The site on this Peptidase C39-like domain-containing protein poses a mixed chemical problem. Its strands expose aromatic and aliphatic side chains among acidic ones, while the neighboring loops add lysines and polar groups, so a binder has to cover greasy surface without stranding charges. The binder here is a nanobody. All structures and binding outcomes below are computed, and none is measured.

Target sequence: MTQFQALAGYVGQLQQKNNWCWNATTVSVAHHYNKMTDWTQCTLATAVLNDKYSGWFAQNPGQPKFDCCGPNGGPWNCNEGWWPDEGPLQKVGHKADGPRLGVLPKQEIAQEVTGNRPILVNIAWAGGGGHIVNIFGYHHLADGTVTDVWVHDPWDGMYIIPYEELRDKYKTNGTWTASMKSRP

Starting nanobody: QVQLQQSGGGLVQAGGSLRLSCAASGRTSSIRFMGWFRQAPGKEREFVGGIFSRSGAATYADSVRGRFTISRDDAKATVYLQMNSLKPEDTAVYYCATPPDLLGIYYVEYYDIWGQGTQVTVSS

A model of the two together, with the target as the first chain:
């Protein structure tokens, strides 16, 4: 009989723009740790894109800043990817200390989930490009061995898949290549 | 409030191809995933593959990966299962089905809306 552990009250957002998997996953982590947070996908995009281009704006002071919450998304195209940059998770203040990690072993998934911490997972597609999903739960055998993970995919929502499918053949052509741990 | 109508199927020689169709009607906007299952005589229904409605991403069982392709036509609310390089062991009744949500898409018992079934027979 399979048992499970999952983050209580975790709500995974769908991405609001095609390249915003980093955004939806990050804002969902921020809301998990602080249900009163003001972060939304457009406010996070505004903040990180203005940071990204701050040098350019310093050299071009007459130009407007990003305003991704503005009419039609503001003066600039906000639909940018941040793969595999950890900057957005740092911006919301929820990136755990330490280096970027690879594929997490099953035991570490259990440690993070029981510690009430979502994990960000970087997927590389066989044809190029990447994607980000969050782990927020797992199923396990009686001896504690993880069998399945609960995944928030900003494309489709929240669902459960075998650990090995996330690791090796996510949505057919995806491979788990990196991870980021989060913190309160 | 969702109905699934299947079509296609039939008899084909090994190495051949068939395309199955699964047309949805009713509250089709509630469909978040369309799964395909198959059942050979004396065996349990097994997951073949499926497609996510929002992203269009597909997933496949190992036994059919590389040979079967799932696609969709959103205008017709129809999902297709293209079966290539068919083998005698692919002989089965094929079903499309949809679950109430995404939490159990690999588990046959989670699916509550089923098409009527389509026989596929692959001769050697």
């Amino acid at each position: 009989m399979t048992q499970f552990q999952a983050l209580a009250g975790y709500v995974g957002q769908l991405q609001q723009k095609n390249n915003w998997c980093w955004n939806a996953t990050t804002v969902s982590v921020a809301h998990h740790y602080n249900k009163m947070t003001d972060w939304t996908q457009c406010t996070l995009a505004t903040a990180v894109l203005n940071d990204k281009y701050s040098g350019w704006f310093a050299q071009n002071p007459g130009q407007p800043k990003f305003d991704c919450c503005g009419p039609n998304g503001g003066p600039w195209n906000c639909n940018e990817g941040w793969w595999p940059d950890e900057g957005p998770l740092q911006k919301v203040g929820h990136k755990a200390d330490g280096p970027r990690l690879g594929v997490l072993p099953k035991q570490e998934i259990a440690q993070e989930v029981t510690g009430n911490r979502p994990i960000l997972v970087n997927i590389a597609w066989a044809g190029g490009g990447g994607h980000i999903v969050n782990i927020f739960g797992y199923h396990h055998l009686a001896d504690g061995t993880v069998t399945d993970v609960w995944v928030h995919d900003p494309w489709d929502g929240m669902y459960i898949i075998p650990y090995e499918e996330l690791r090796d053949k996510y949505k057919t052509n995806g491979t788990w290549t990196a991870s980021m741990k989060s913190r309160p | 409030q969702v109905q699934l109508q299947q079509s296609g199927g039939g008899l084909v020689q090994a190495g051949g191809s068939l395309r199955l169709s699964c047309a949805a009607s009713g509250r089709t906007s509630s469909i978040r995933f369309m799964g395909w299952f198959r059942q050979a005589p004396g065996k349990e229904r097994e997951f073949v593959g499926g497609i996510f409605s929002r992203s269009g991403a597909a997933t496949y069982a190992d036994s059919v990966r590389g040979r079967f392709t799932i696609s969709r036509d959103d205008a017709k609310a129809t999902v297709y299962l293209q079966m290539n390089s068919l083998k005698p062991e692919d002989t089965a009744v094929y079903y499309c089905a949809t679950p109430p949500d995404l939490l159990g898409i690999y588990y046959v018992e989670y699916y509550d809306i089923w098409g009527q079934g389509t026989q596929v027979t692959v001769s050697s």

Numbering runs sequentially along each chain, not by an antibody scheme. Every swap is in the binder and is made on the running best, initially the starting nanobody.

The first design is R54K+L103I. R54 in CDR2 rests against target L14 and hydrogen bonds to the backbone of W155, while L103 in CDR3 only grazes target M158, Y159 and I160. Following these swaps, the target is predicted to be bound far worse than by the running best. No reliable pose emerges. Lysine may not reproduce arginine's hydrogen bonding, but either swap could be responsible.

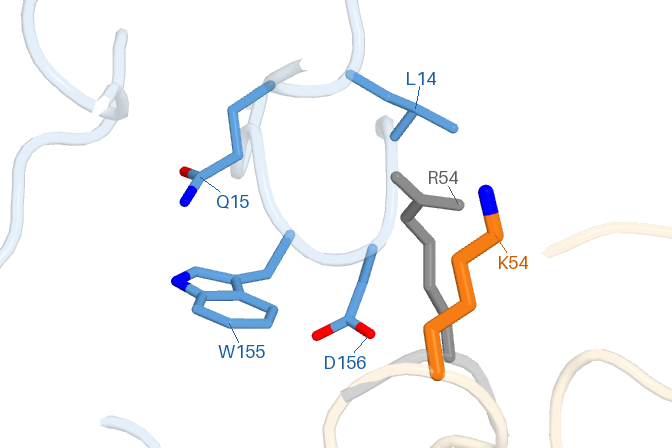
R54K with target L14, Q15, W155 and D156, showing the old side chain in gray, the new in orange and target residues in blue. In every panel, a dashed line is a polar contact in that particular model; the text follows the consensus of the predictions, so the two can differ.

T59H replaces a CDR2 threonine that hydrogen bonds to E165 on a target helix. In this variant, the binder's modelled hold is much weaker, and its placement is uncertain. A bulky imidazole probably fits poorly where a small hydroxyl meets the carboxylate.

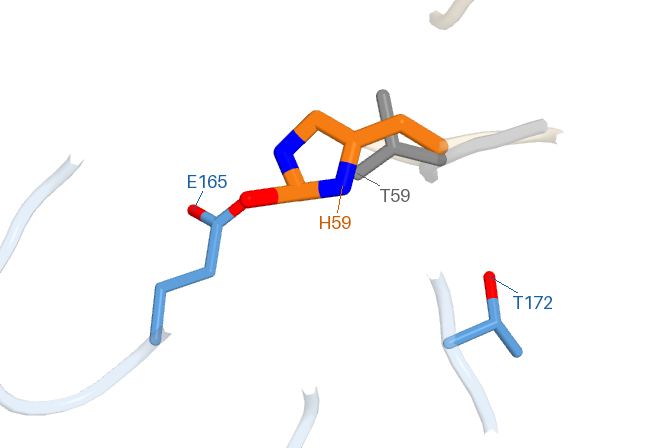
T59H with target E165 and T172.

S29F changes a CDR1 serine with no consistent target contact. The swap is predicted to weaken binding greatly and leaves no dependable pose. The contacts do not explain this result.

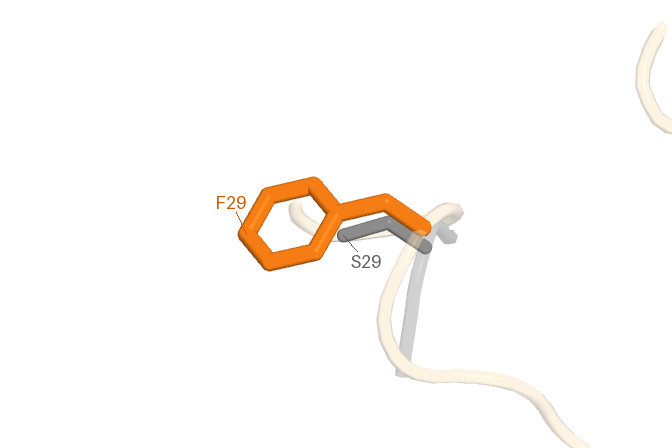
S29F, with no target residue near enough to draw.

F52G removes a CDR2 ring that lies against target D156, Y159 and K171. The resulting complex is expected to be far looser than with the running best. Its geometry is unresolved, but glycine presumably leaves a gap where the ring spans strand and loop.

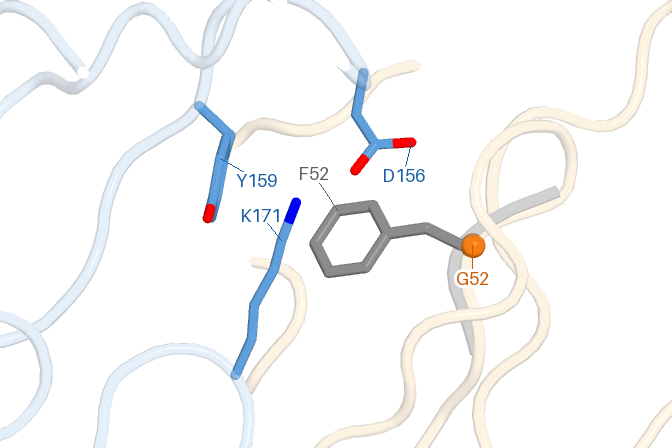
F52G overlaid on the earlier pose, with target D156, Y159 and K171.

Y106K+Y107I changes adjacent CDR3 tyrosines. Y106 covers target I161, P162 and E165 and hydrogen bonds to E165, while Y107 hydrogen bonds to target D148. Judged against the running best, the pair confers sharply diminished predicted binding, with no trustworthy pose. Lysine near glutamate sounds attractive, but may not repay the lost ring, and isoleucine has no hydroxyl for D148.

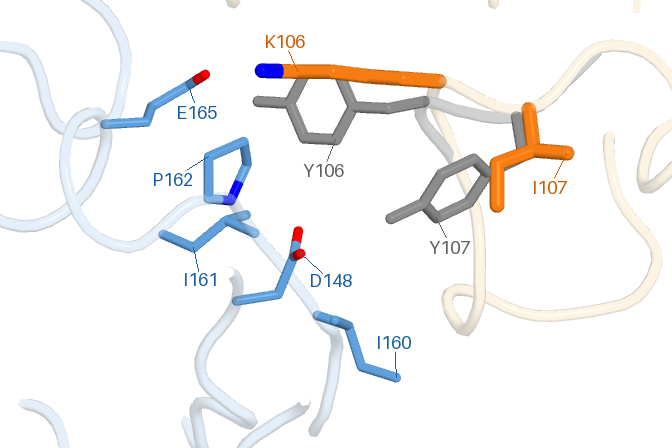
Y106K+Y107I overlaid on the earlier pose, with target D148, I160, I161, P162 and E165.

R54S+L103P alters the arginine touching target L14 and W155 and the leucine skimming the target strand around Y159. If the binder takes on both, its engagement is expected to be severely impaired. The new contacts are uncertain. Serine may be too short, and proline may distort CDR3.

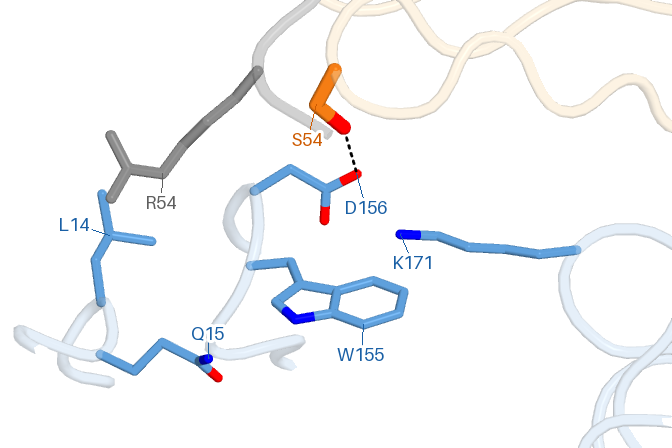
R54S with target L14, Q15, W155, D156 and K171.

In A57R+L102Y, the original alanine touches target K171, and the leucine sits against target D156 and Y159. Following these swaps, the target is predicted to be bound about as well as by the running best. R57 keeps K171 and reaches target W125, Y102 meets target G157, M158 and Y159, and binder Y107 now leans on D148. Both positions seem to have room for larger residues, but extra contacts bring no clear gain, and the pair is not kept.

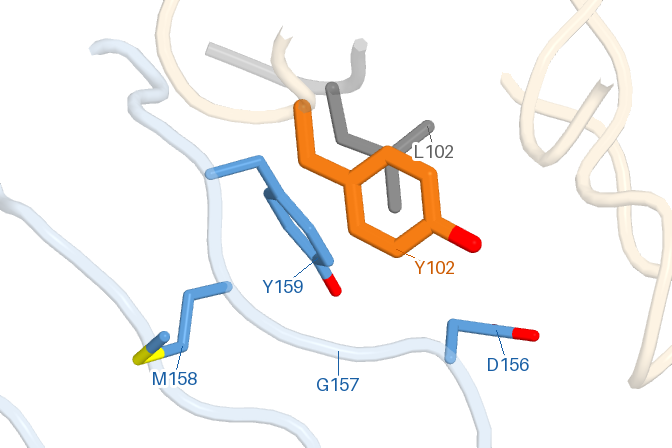
L102Y with target D156, G157, M158 and Y159.

F52I+S55V changes the ring over target D156, Y159 and K171, plus a serine that touches target W155 and hydrogen bonds to D156 through both side chain and backbone. This variant's computed hold is far weaker, with no settled pose. Valine cannot replace the hydroxyl's bond, and isoleucine may be a poor substitute for a flat ring.

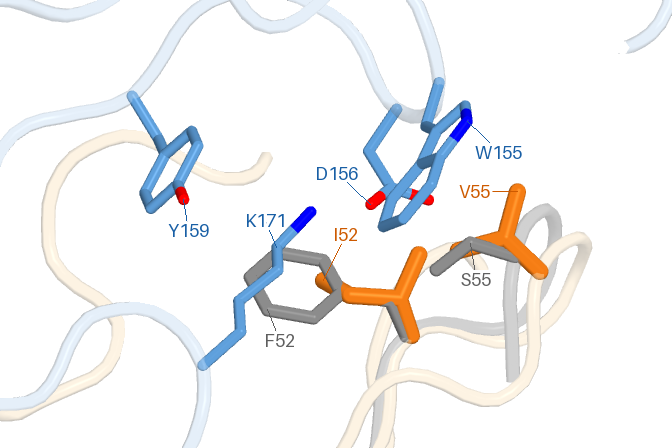
F52I+S55V overlaid on the earlier pose, with target W155, D156, Y159 and K171.

R54T+A57L replaces the arginine at target L14 and W155 and the alanine at target K171. Together they greatly weaken predicted binding, and the binder cannot be placed reliably. Since position 57 accepts arginine in another pairing, losing R54 is the likelier cause, though it is not isolated.

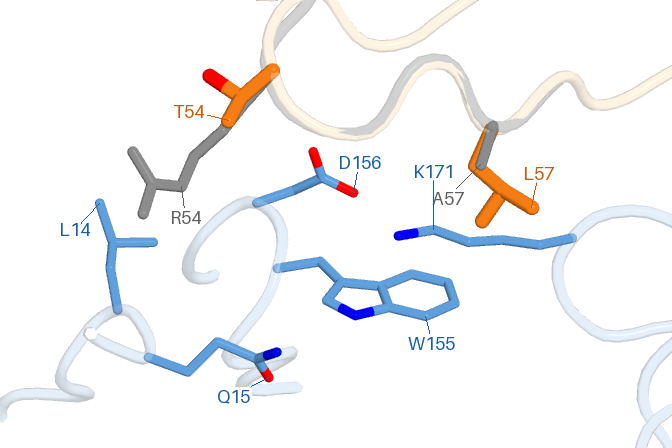
R54T+A57L overlaid on the earlier pose, with target L14, Q15, W155, D156 and K171.

F52Q+Y106D exchanges the rings lying on target D156, Y159 and K171 and on target I161, P162 and E165. This complex is predicted to be much looser than with the running best. No clear pose results, but both swaps shed nonpolar surface, and aspartate could repel E165.

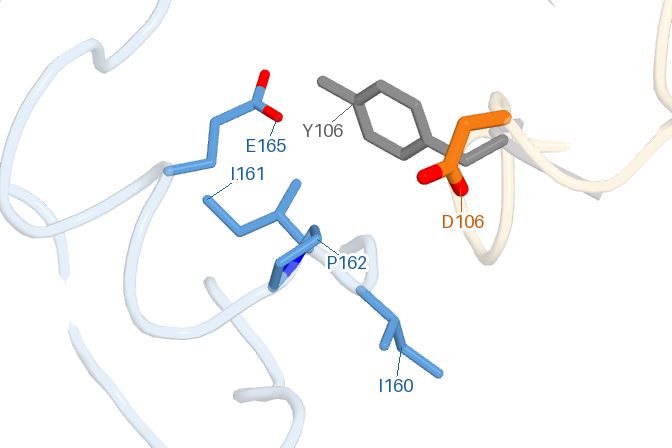
Y106D overlaid on the earlier pose, with target I160, I161, P162 and E165.

R54K+Y106G changes the arginine bonded to the target's W155 backbone and the tyrosine bonded to its E165. Against the running best, the pair confers greatly reduced modelled binding, without a credible pose. Glycine probably leaves target I161 and P162 uncovered and loosens CDR3, while lysine's share is unknown.

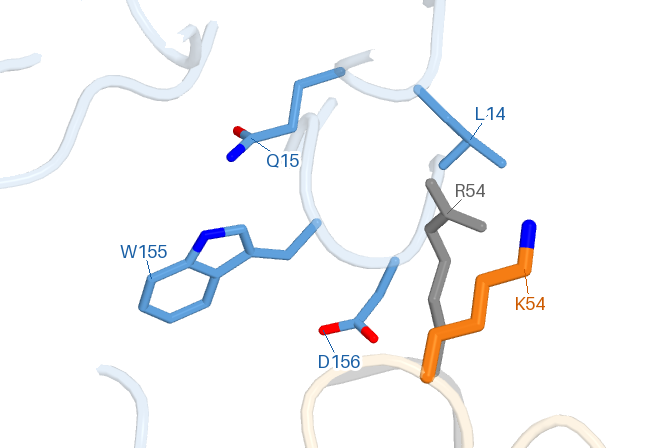
R54K overlaid on the earlier pose, with target L14, Q15, W155 and D156.

F52Q+I105W alters two residues that contact target Y159, with F52 also touching D156 and K171. If the binder takes on this pair, its engagement is predicted to be badly impaired. The new contacts cannot be read. Loss of the F52 ring could account for the result, which says little about tryptophan itself.

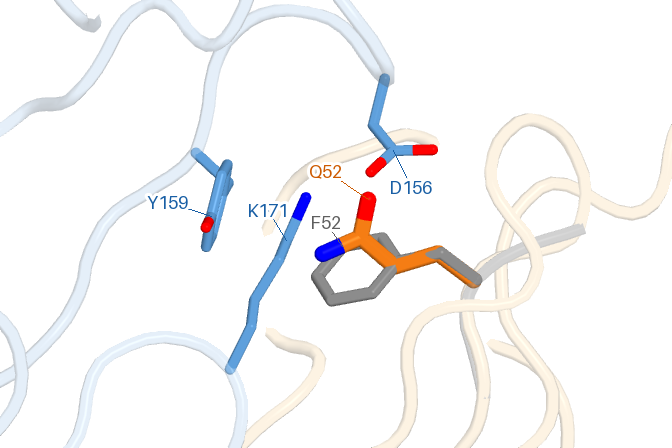
F52Q overlaid on the earlier pose, with target D156, Y159 and K171.

F52S puts a small hydroxyl in place of the ring at target D156, Y159 and K171. Following this swap, the target is expected to be bound far worse than by the running best, and the pose is undefined. As with glycine, the likely problem is lost packing, which a polar group does not make up for.

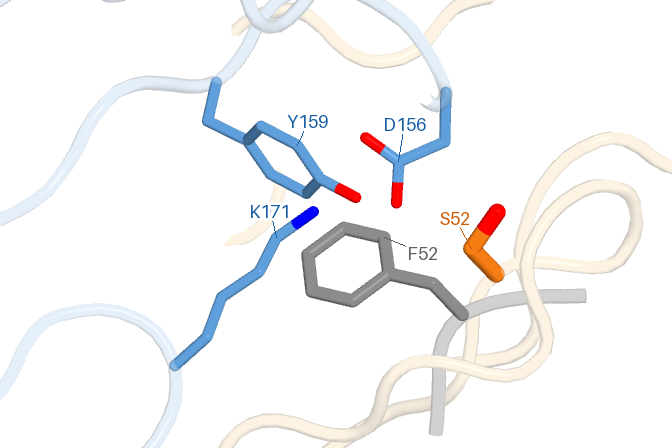
F52S with target D156, Y159 and K171.

I105M+Y106M replaces the isoleucine on target Y159 and the tyrosine that covers target I161 and P162 and bonds to E165. In this variant, the binder's predicted hold is much stronger, making it the running best. M105 keeps Y159, and M106 touches I161 without the E165 bond. Binder L103 now settles against target Y159 and I160 and forms a backbone-to-backbone hydrogen bond with I160. Flexible methionines may let CDR3 approach the strand more closely, though neither swap can be credited alone.

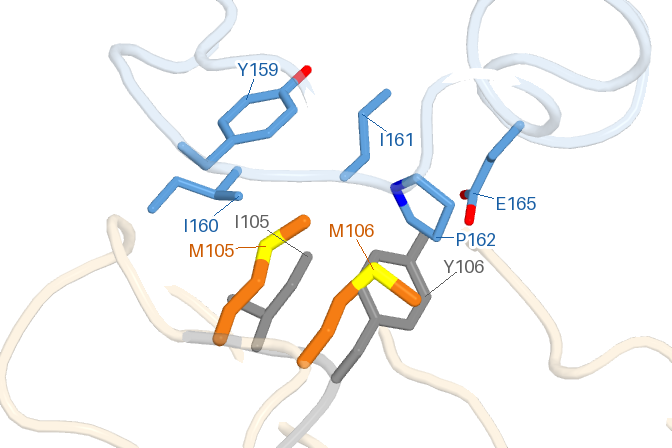
I105M+Y106M with target Y159, I160, I161, P162 and E165.

M105W changes the new methionine resting on target Y159. The swap strengthens predicted binding and is carried forward with M106. W105 spans target Y159 and I161, so the broad indole plausibly covers the strand better. CDR2 contacts also shift: binder T59 leaves target E165 to touch K171 and hydrogen bond to T172, while binder A57 and A58 lose their respective contacts with K171 and T172.

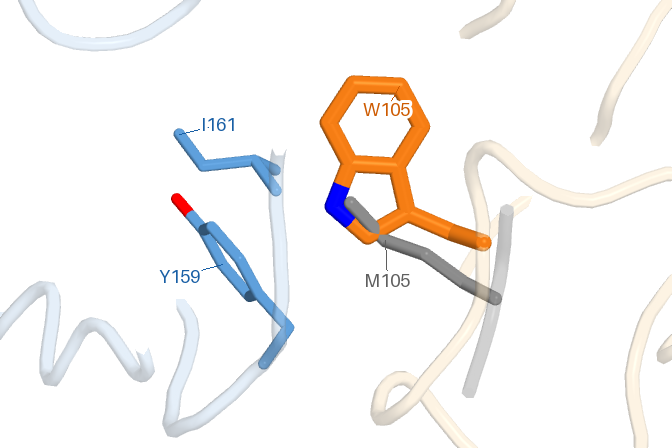
M105W with target Y159 and I161.

L103A+Y107S shortens the leucine now nestled against target I160 and backbone-bonded to it, along with the tyrosine bonded to target D148. The complex is expected to be far looser than with the running best, and it has no reliable geometry. Alanine probably covers too little of I160, and serine may fall short of D148.

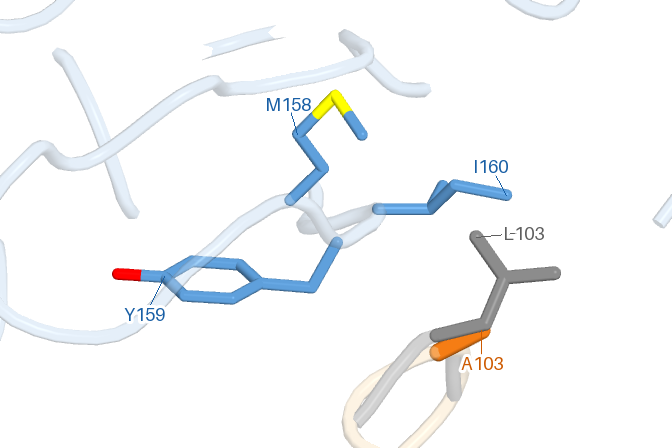
L103A overlaid on the earlier pose, with target M158, Y159 and I160.

L103K changes only that leucine on target I160. Judged against the running best, it confers much poorer predicted binding, with no convincing pose. Lysine could still make the backbone bond, so the likely trouble is a charged side chain against nonpolar surface.

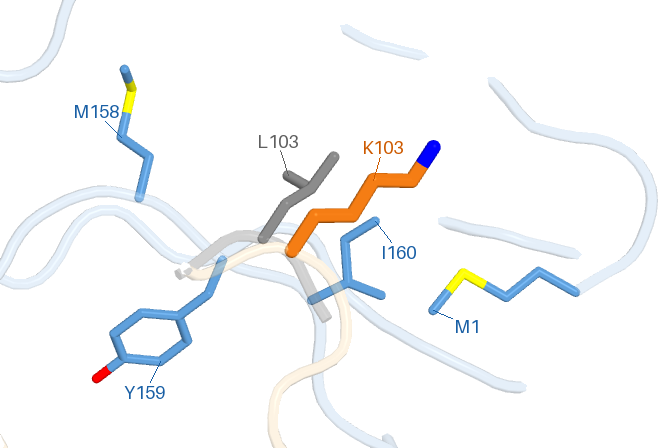
L103K with target M1, M158, Y159 and I160.

The best design overall is the starting nanobody with I105W+Y106M. It is predicted to bind far better than the start, and its modelled interface is moderately confident.

Final nanobody: QVQLQQSGGGLVQAGGSLRLSCAASGRTSSIRFMGWFRQAPGKEREFVGGIFSRSGAATYADSVRGRFTISRDDAKATVYLQMNSLKPEDTAVYYCATPPDLLGWMYVEYYDIWGQGTQVTVSS

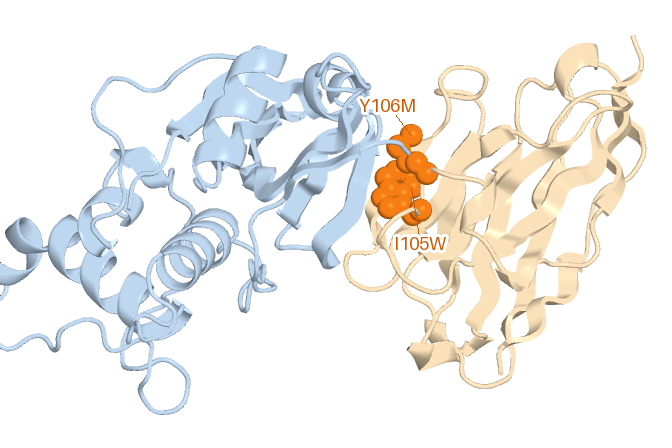
The final complex, with the target pale blue, the binder pale orange and the changed side chains W105 and M106 as orange spheres.

The predictions favor a binder that lays nonpolar CDR3 side chains along the target strand from Y159 to P162. That means leucine at 103 against I160, with their backbones hydrogen bonded, a broad aromatic at 105 over Y159 and I161, and methionine at 106, which in the final model reaches I161, P162 and E165. In CDR2 they favor phenylalanine at 52 and a small hydroxyl-bearing residue at 59.

Polar contacts surround this patch: binder R54 bonds to the backbone of target Q15 and W155, binder R32 and S55 to D156, and binder Y107 to D148, while framework D62 forms a salt bridge with target K169. These look worth keeping, although none is tested alone. Binder positions 57 and 102 appear more forgiving. The predictions argue against shrinking F52, putting lysine at 103, histidine at 59 or phenylalanine at 29, and, on evidence from paired swaps only, replacing R54 or putting a charged residue or glycine at 106.